The target is the restriction alleviation protein Lar from Eubacteriales: MKWLRNLESLSECDKVGSCPFCGSNDTGYNATKVNGDMGYVVIWCNECKKFYVISRAKITEKMKNSQDVPKGIF

The starting antibody Fv, with heavy (HC) and light (LC) chains each numbered sequentially: VH: EVQLVQSGAEVKKPGSSVKVSCKASGGNFRNYPISWVRQAPGQGLEWMGAILPKYGYPNYAQKFQGRVTITADESTSTAYMELSSLRSEDTAVYYCARDFPAPGDGYYWGQGTLVTVSS VL: NFMLTQPHSVSESPGKTVTISCTRSSGSIGSGYVQWYQQRPGSAPTTVIYEYNKRPSGVPDRFSGSIDSSSNSASLTISGLKTEDEADYYCQSDHRYVILWIFGGGTKLTVL

In silico complex, binder last:
């Protein structure tokens, strides 16, 4: 899975990092809590519009930069 | 408490399509995923796919890719599963389920919808 | 992706204890929560265990769940077996990194 390093970086440092497909640094994420601190996470690149959904994730206090997913990503 | 109420049983001919609804009450429908699972007579549970209603984003089991369409309507708190090009082996009970447990209640399932495919 | 393997059937006498196994084929059993569902004929599945070992309200405490990393498996244990425990039991796990449910093949429990 090409987003693996981005997921590791997000969970540890609150940074998605560069897009693994196009190299752009214009990336973002959304974290949605479903039950307590558990939920799902969407990560994306604004340049190439590629994205990924993490179906089970702990939404930590370090995750302070969550945004709504932009139109055009899906 | 969350309740999932599905549409009624259907009898379909081979080659047609079926669209099953799953109306959710309770909880924040927008935020939790809905999974679809089927069970053919005498067989086990088979996951078909799921949707994130907030984004309208579905994910499908490889077996059903190309034949299944899963959608959600936030305004009615209803998820849908449509299966096309029906065959007799698609005869099954189709369930929706909340794709996250509720604390103290576990996973919520709909009551099931029998779809019979016969000529 | 991975498979979950359950015994096809198990049987045991009333009052005794049965354990139903659920073995994961690849990746760690601990990397995706395991649920256990009970299904009686003509009924929807109901949750007896979620998130490895948690019991919903109304499920008797004689139902318990566990995982074992050395065998890469989850187990459902039912003690003090009653005739009403006779049912099909399915384990299910999610995938940590994709929206995906994996079901075991199911186990028919007979209480003799």
């Amino acid at each position: 899975m090409k987003w693996l390093r981005n997921l590791e970086s997000l969970s540890e440092c609150d940074k998605v990092g560069s897009c693994p497909f196009c190299g752009s640094n214009d990336t973002g994420y959304n974290a949605t809590k479903v039950n307590g601190d558990m939920g799902y996470v969407v990560i994306w690149c604004n340049e190439c519009k590629k994205f990924y959904v993490i179906s089970r994730a702990k939404i930590t206090e370090k995750m302070k930069n969550s945004q709504d997913v932009p139109k055009g990503i899906f | 408490e969350v309740q999932l109420v599905q549409s009624g049983a259907e009898v379909k001919k081979p080659g047609s399509s079926v669209k099953v609804s799953c109306k959710a009450s309770g909880g924040n429908f927008r935020n939790y995923p809905i999974s679809w699972v089927r069970q053919a007579p005498g067989q086990g549970l088979e996951w078909m796919g799921a949707i994130l209603p907030k984004y309208g984003y579905p994910n499908y089991a490889q077996k059903f890719q190309g034949r299944v369409t899963i959608t959600a309507d936030e305004s009615t708190s209803t998820a849908y599963m449509e299966l096309s090009s029906l065959r007799s082996e698609d005869t099954a009970v189709y369930y929706c389920a909340r794709d996250f447990p509720a604390p103290g209640d576990g996973y919520y399932w709909g009551q099931g919808t029998l779809v019979t495919v016969s000529s | 992706n991975f498979m979950l393997t359950q015994p096809h059937s198990v049987s045991e006498s009333p009052g005794k204890t049965v354990t139903i196994s659920c073995t994961r084929s690849s990746g760690s059993i601990g990397s995706g929560y395991v649920q256990w569902y009970q299904q009686r004929p003509g009924s929807a599945p109901t949750t007896v265990i979620y998130e490895y070992n948690k019991r919903p309200s109304g499920v008797p405490d004689r139902f318990s769940g566990s995982i074992d990393s050395s065998s890469n498996s989850a187990s459902l244990t039912i003690s003090g077996l009653k005739t009403e425990d006779e049912a099909d039991y399915y384990c299910q796990s999610d995938h940590r990194y994709v929206i995906l449910w994996i079901f075991g093949g199911g186990t028919k429990l007979t209480v003799l």

All structures and binding outcomes here are computed predictions, and none comes from an experiment.

What happens when the starting design takes HC F100I + LC D94Q? Predicted affinity falls. Isoleucine still meets target V34 and G39 but misses M38 and R56, which the phenylalanine reached. Glutamine reduces a salt bridge with target R56 to a hydrogen bond, and HC D99 loses its bridge too, although LC E51 forms one. Either mutation could be responsible.

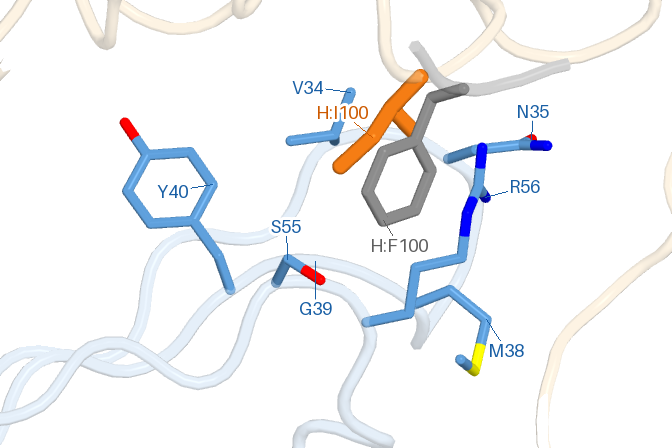
HC F100I, with the old side chain gray, the new one orange, and target residues including V34, M38 and R56 blue. The close-ups each come from a single predicted structure, whose polar contacts are dashed; the text counts only contacts that most of the models share.

Does CDR-L3 miss its tyrosine in LC Y97N? The mutation is predicted to be tolerated. Packing against target M1 and L7 and a backbone hydrogen bond to Y52 give way to packing against Y52, so the ring seems dispensable. The start remains the running best.

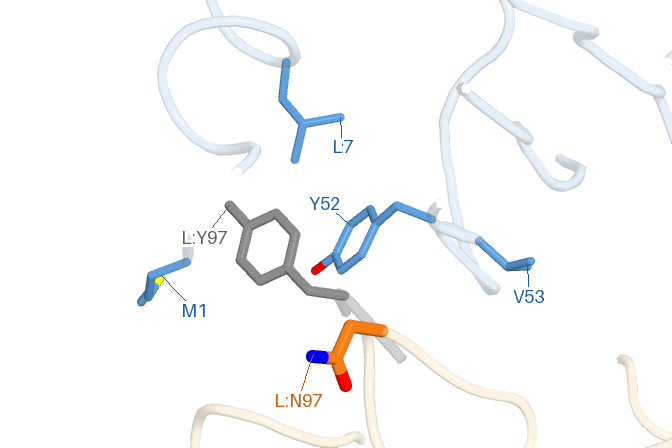
LC Y97N beside target M1, L7, Y52 and V53.

What about exchanging one positive side chain for another, as in HC K54R? Predicted affinity holds level. A hydrogen bond to target T32 is traded for a salt bridge with D68, apparently an even exchange, and lysine stays.

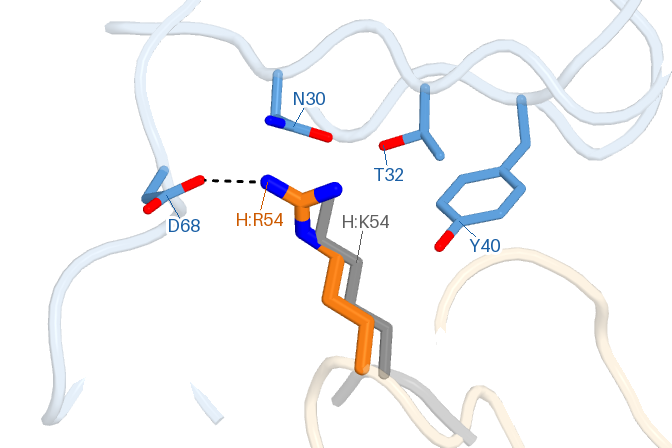
HC K54R with target N30, T32, Y40 and D68.

How does CDR-H2 respond to HC L52N + HC Y57F? The pair is predicted to be damaging. Originally, the leucine rests against target Y40 and the tyrosine against F51 and F74. The mutant cannot be placed reliably on the target, so its contacts are unknown. Polar asparagine may suit this aromatic patch poorly, but the missing tyrosine hydroxyl could also matter.

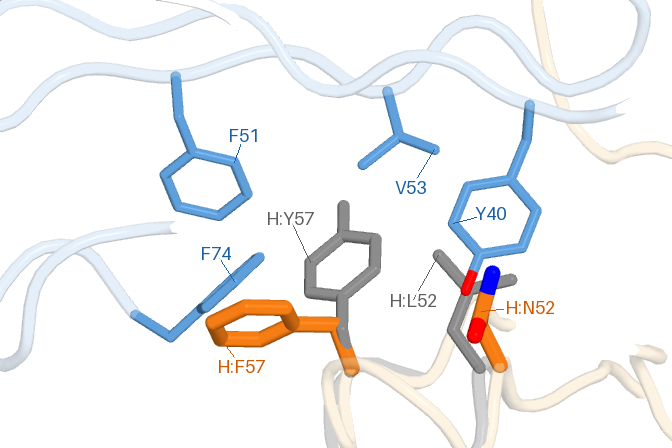
HC L52N + HC Y57F overlaid on the earlier design's pose, near target Y40, F51, V53 and F74.

Can moving a single methyl branch, in LC I99L, make a difference? Predicted affinity rises, and this mutant becomes the running best. Isoleucine lies against target V53, whereas leucine makes no consistent contact with the target, so the contacts do not explain the gain.

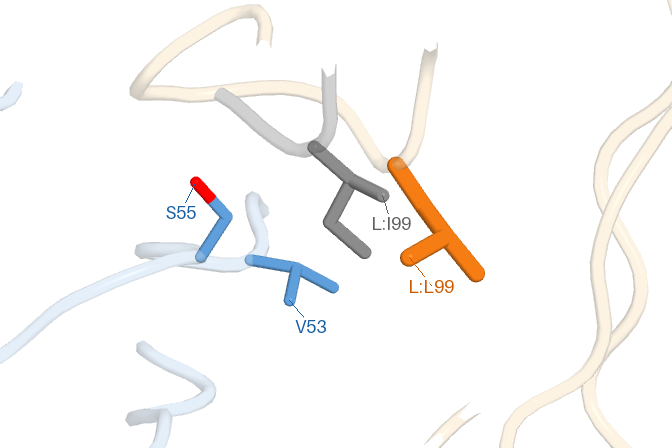
LC I99L near target V53 and S55.

With that leucine in place, what does the neighboring LC V98M do? It brings no clear predicted change and is set aside. Valine only grazes target V53, while methionine makes a backbone hydrogen bond to S55. An added bond need not mean a better design.

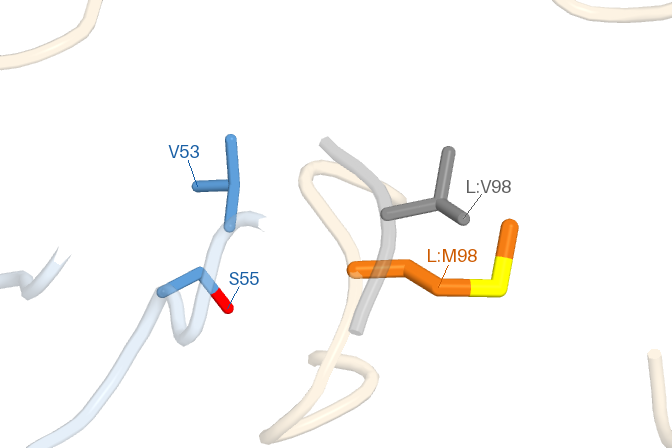
LC V98M alongside target V53 and S55.

What comes of replacing a CDR-H2 proline through HC P58A? It is predicted to stabilize the complex and joins LC I99L in the running best. Neither residue steadily touches the target. Removing proline's backbone constraint may let the loop settle more favorably, though the contacts at this position cannot show that.

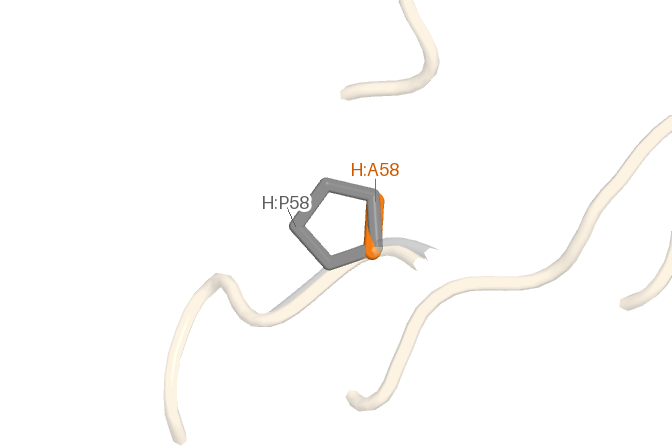
HC P58A, with no target residue close enough to draw.

How do two smaller hydrophobic residues fare in HC L52V + LC Y97L? The result is a predicted loss. Valine keeps target Y40 but no longer reaches V53. Nearby, HC Y55 loses its packing with target Y40 and V42, and HC K54 its bond to N30. The new LC leucine adds contact with target W3 and Y52, which hints that the trouble lies in CDR-H2, although neither mutation is tested alone.

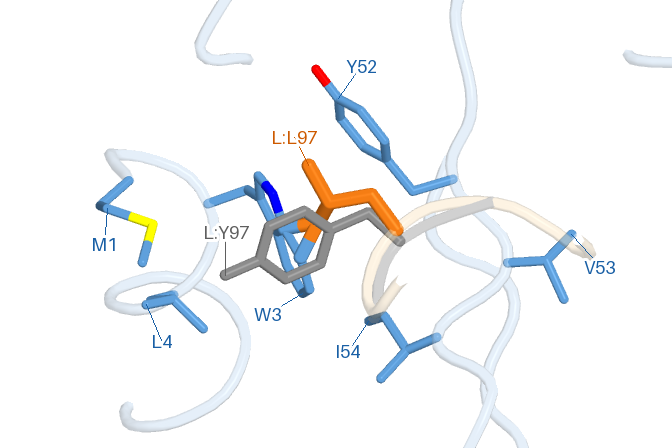
LC Y97L among target residues including W3, Y52 and V53.

What if CDR-H2 carries different rings, with HC K54W + HC Y55H? This is predicted to destabilize the complex. Tryptophan retains the hydrogen bond to target T32 and reaches Y40, but drops the bond to N30. Histidine keeps most of the tyrosine's partners yet loses target Y40. The added bulk, the more polar ring or both may be unwelcome.

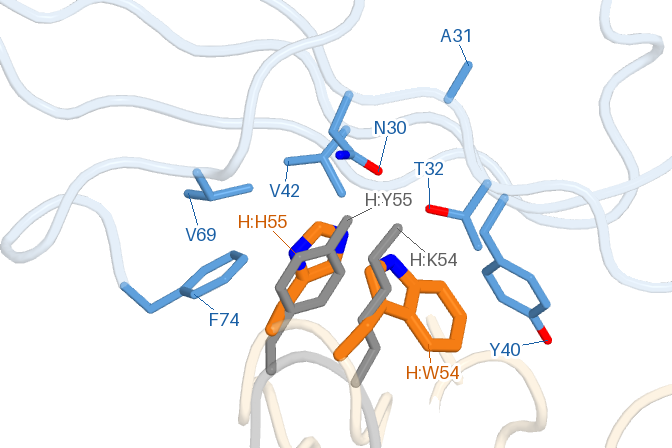
HC K54W + HC Y55H facing target residues including N30, T32 and Y40.

Does removing a charge at the base of CDR-H3, with HC R98M, matter? Predicted affinity is essentially unchanged. Arginine merely brushes target V34 and N35, and methionine has no lasting contact, consistent with a peripheral position. The running best keeps arginine.

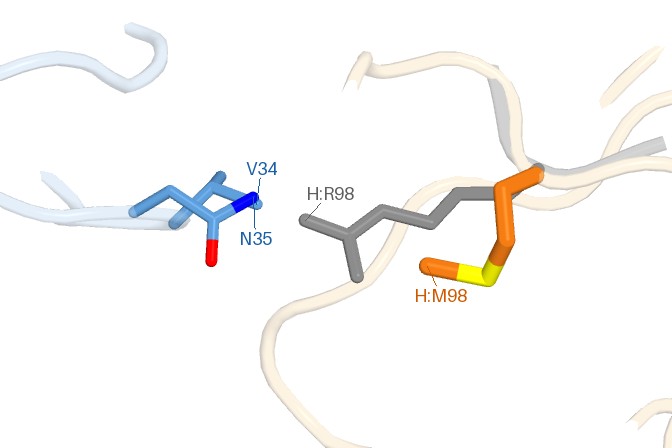
HC R98M near target V34 and N35.

Where does the conservative pair HC L52I + HC Y55F lead? It is predicted to be tolerated, and is not carried forward. Isoleucine holds target Y40 but lets go of V53. Phenylalanine loses the hydrogen bond to target N30 and contact with Y40 and V42, while still lying against N30, V69 and F74. The tyrosine hydroxyl therefore looks optional.

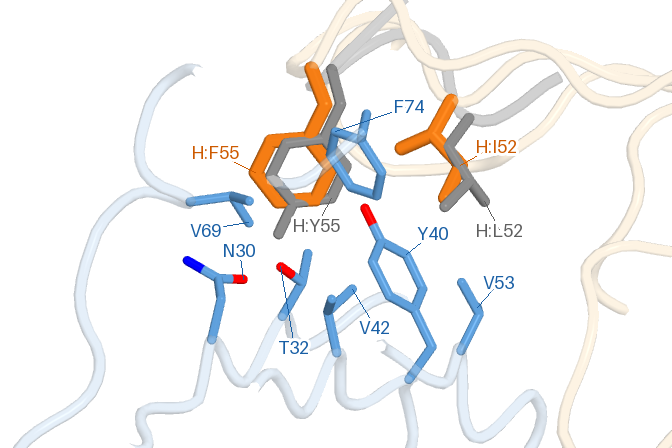
HC L52I + HC Y55F with target residues including N30, Y40, V69 and F74.

What follows from altering CDR-H1 and CDR-H3 together, in HC Y32H + HC P103E? The prediction is neutral, leaving the running best as it is. Histidine sits against target V34, which tyrosine only skimmed, while glutamate gives up most of proline's contact with target N35. These shifts may cancel, or each may be unimportant.

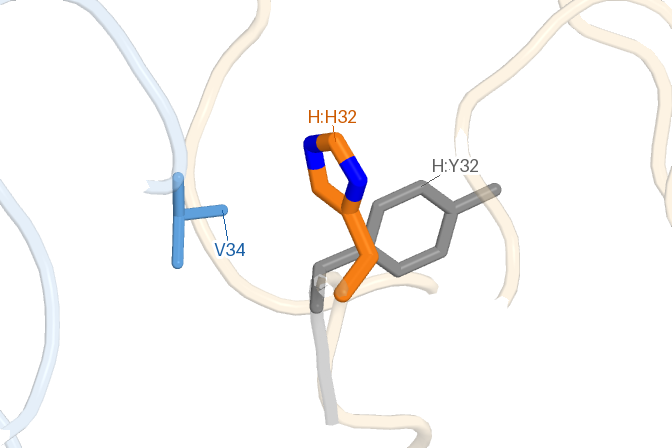
HC Y32H next to target V34.

Can arginine stand in for an aromatic ring in HC F100R? Predicted affinity falls. Arginine gains a hydrogen bond to the backbone of target S55, but abandons M38 and G39 and brings its positive charge close to R56. Lost packing and repulsion are plausible causes, and the earlier isoleucine here also lost target M38.

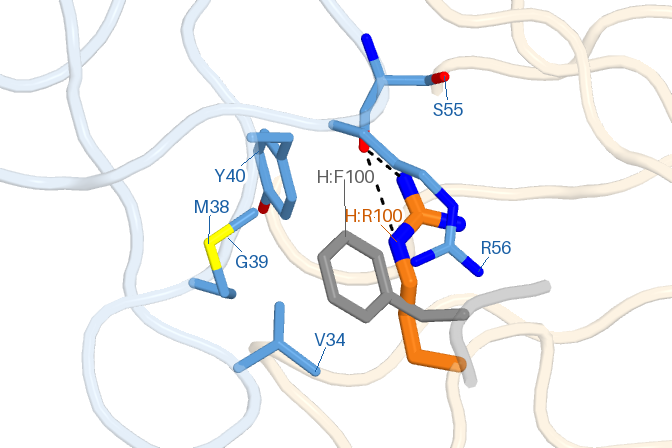
HC F100R amid target V34, M38, G39, Y40, S55 and R56.

What happens when the methionine returns with a partner, in HC Y55V + LC V98M? There is a predicted gain, and both enter the running best. Valine keeps target Y40, V69 and F74 while giving up N30 and V42, and methionine again makes a backbone hydrogen bond to target S55. CDR-H1 also engages more closely: HC N28 and HC N31 bond to the target backbone at V34 and K33, and HC Y32 meets V34. Since LC V98M was neutral in an earlier background, valine may be the driver, but the two could depend on each other.

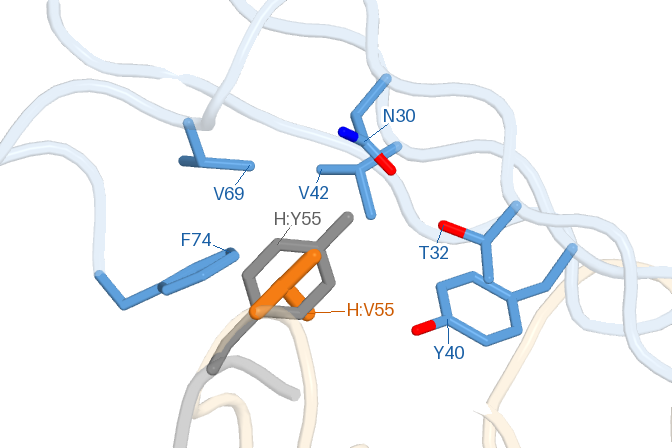
HC Y55V with target N30, T32, Y40, V42, V69 and F74.

How does this design take HC N31I + LC R96H? Predicted affinity stays about the same, and neither is kept. Isoleucine replaces the bond to the backbone of target K33 with packing against V34, and HC N28 loses its bond. Histidine preserves the backbone hydrogen bonds to target S55, which evidently do not require arginine's side chain.

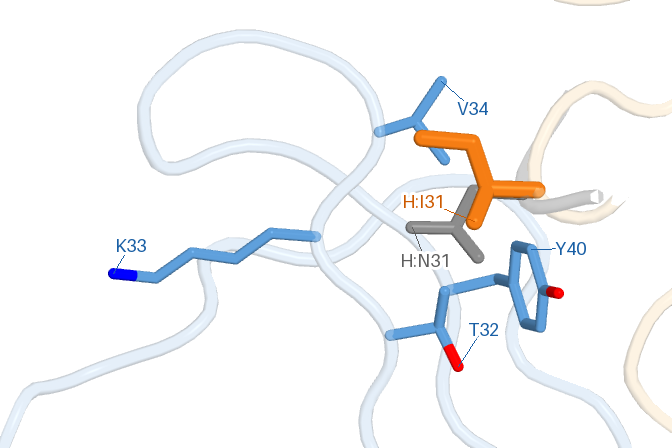
HC N31I beside target T32, K33, V34 and Y40.

What does swapping a CDR-H3 proline for an acid do, in HC P101E? It brings a large predicted loss. The proline's backbone hydrogen bond to target N35 disappears, and glutamate scarcely reaches that residue. HC F100 picks up target N35, but HC D99 loses its backbone bond to R56, and HC N28 and HC N31 lose their bonds to the target backbone. The proline may hold a loop shape on which the wider interface depends.

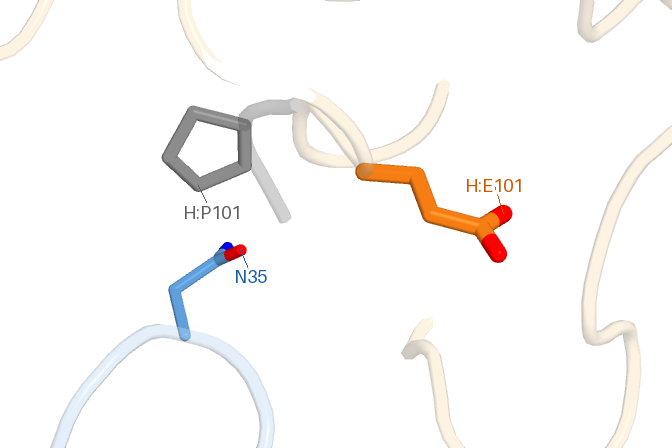
HC P101E near target N35, with the old binder overlaid on the new pose.

The best design of the series carries HC Y55V + HC P58A + LC V98M + LC I99L, with a large predicted gain over the start and a confidently modelled interface: VH: EVQLVQSGAEVKKPGSSVKVSCKASGGNFRNYPISWVRQAPGQGLEWMGAILPKVGYANYAQKFQGRVTITADESTSTAYMELSSLRSEDTAVYYCARDFPAPGDGYYWGQGTLVTVSS VL: NFMLTQPHSVSESPGKTVTISCTRSSGSIGSGYVQWYQQRPGSAPTTVIYEYNKRPSGVPDRFSGSIDSSSNSASLTISGLKTEDEADYYCQSDHRYMLLWIFGGGTKLTVL

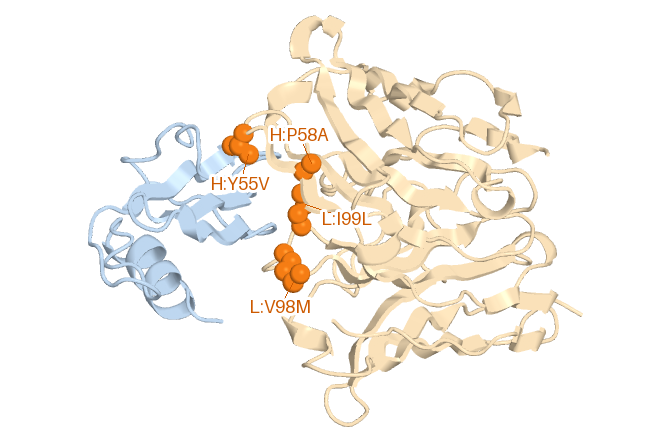
The whole final complex, with the target pale blue, the binder pale orange and side chains that differ from the start as orange spheres.

Against Lar, the predictions favor a CDR-H3 with phenylalanine at HC 100, covering target V34, M38, G39 and R56, and proline at HC 101, beside target N35. The best design also surrounds target R56 with the acids HC D99 and LC D94 and a hydrogen bond from HC Y107, while CDR-H1 lines target T32 through N35.

For the hydrophobic surface of target Y40, F51, V53, V69 and F74, they favor leucine at HC 52, compact valine at HC 55 and tyrosine at HC 57, followed by alanine at HC 58. CDR-L3 works largely through backbone bonds to target Y52 and S55. It accepts some variety at LC 96 and LC 97, and does best with leucine at LC 99 and with methionine at LC 98 accompanying HC V55.

The clearest predicted liabilities are arginine at HC 100 and glutamate at HC 101. Paired mutations also suggest caution with a smaller or polar residue at HC 52, tryptophan at HC 54 beside histidine at HC 55, and removal of the acid at LC 94.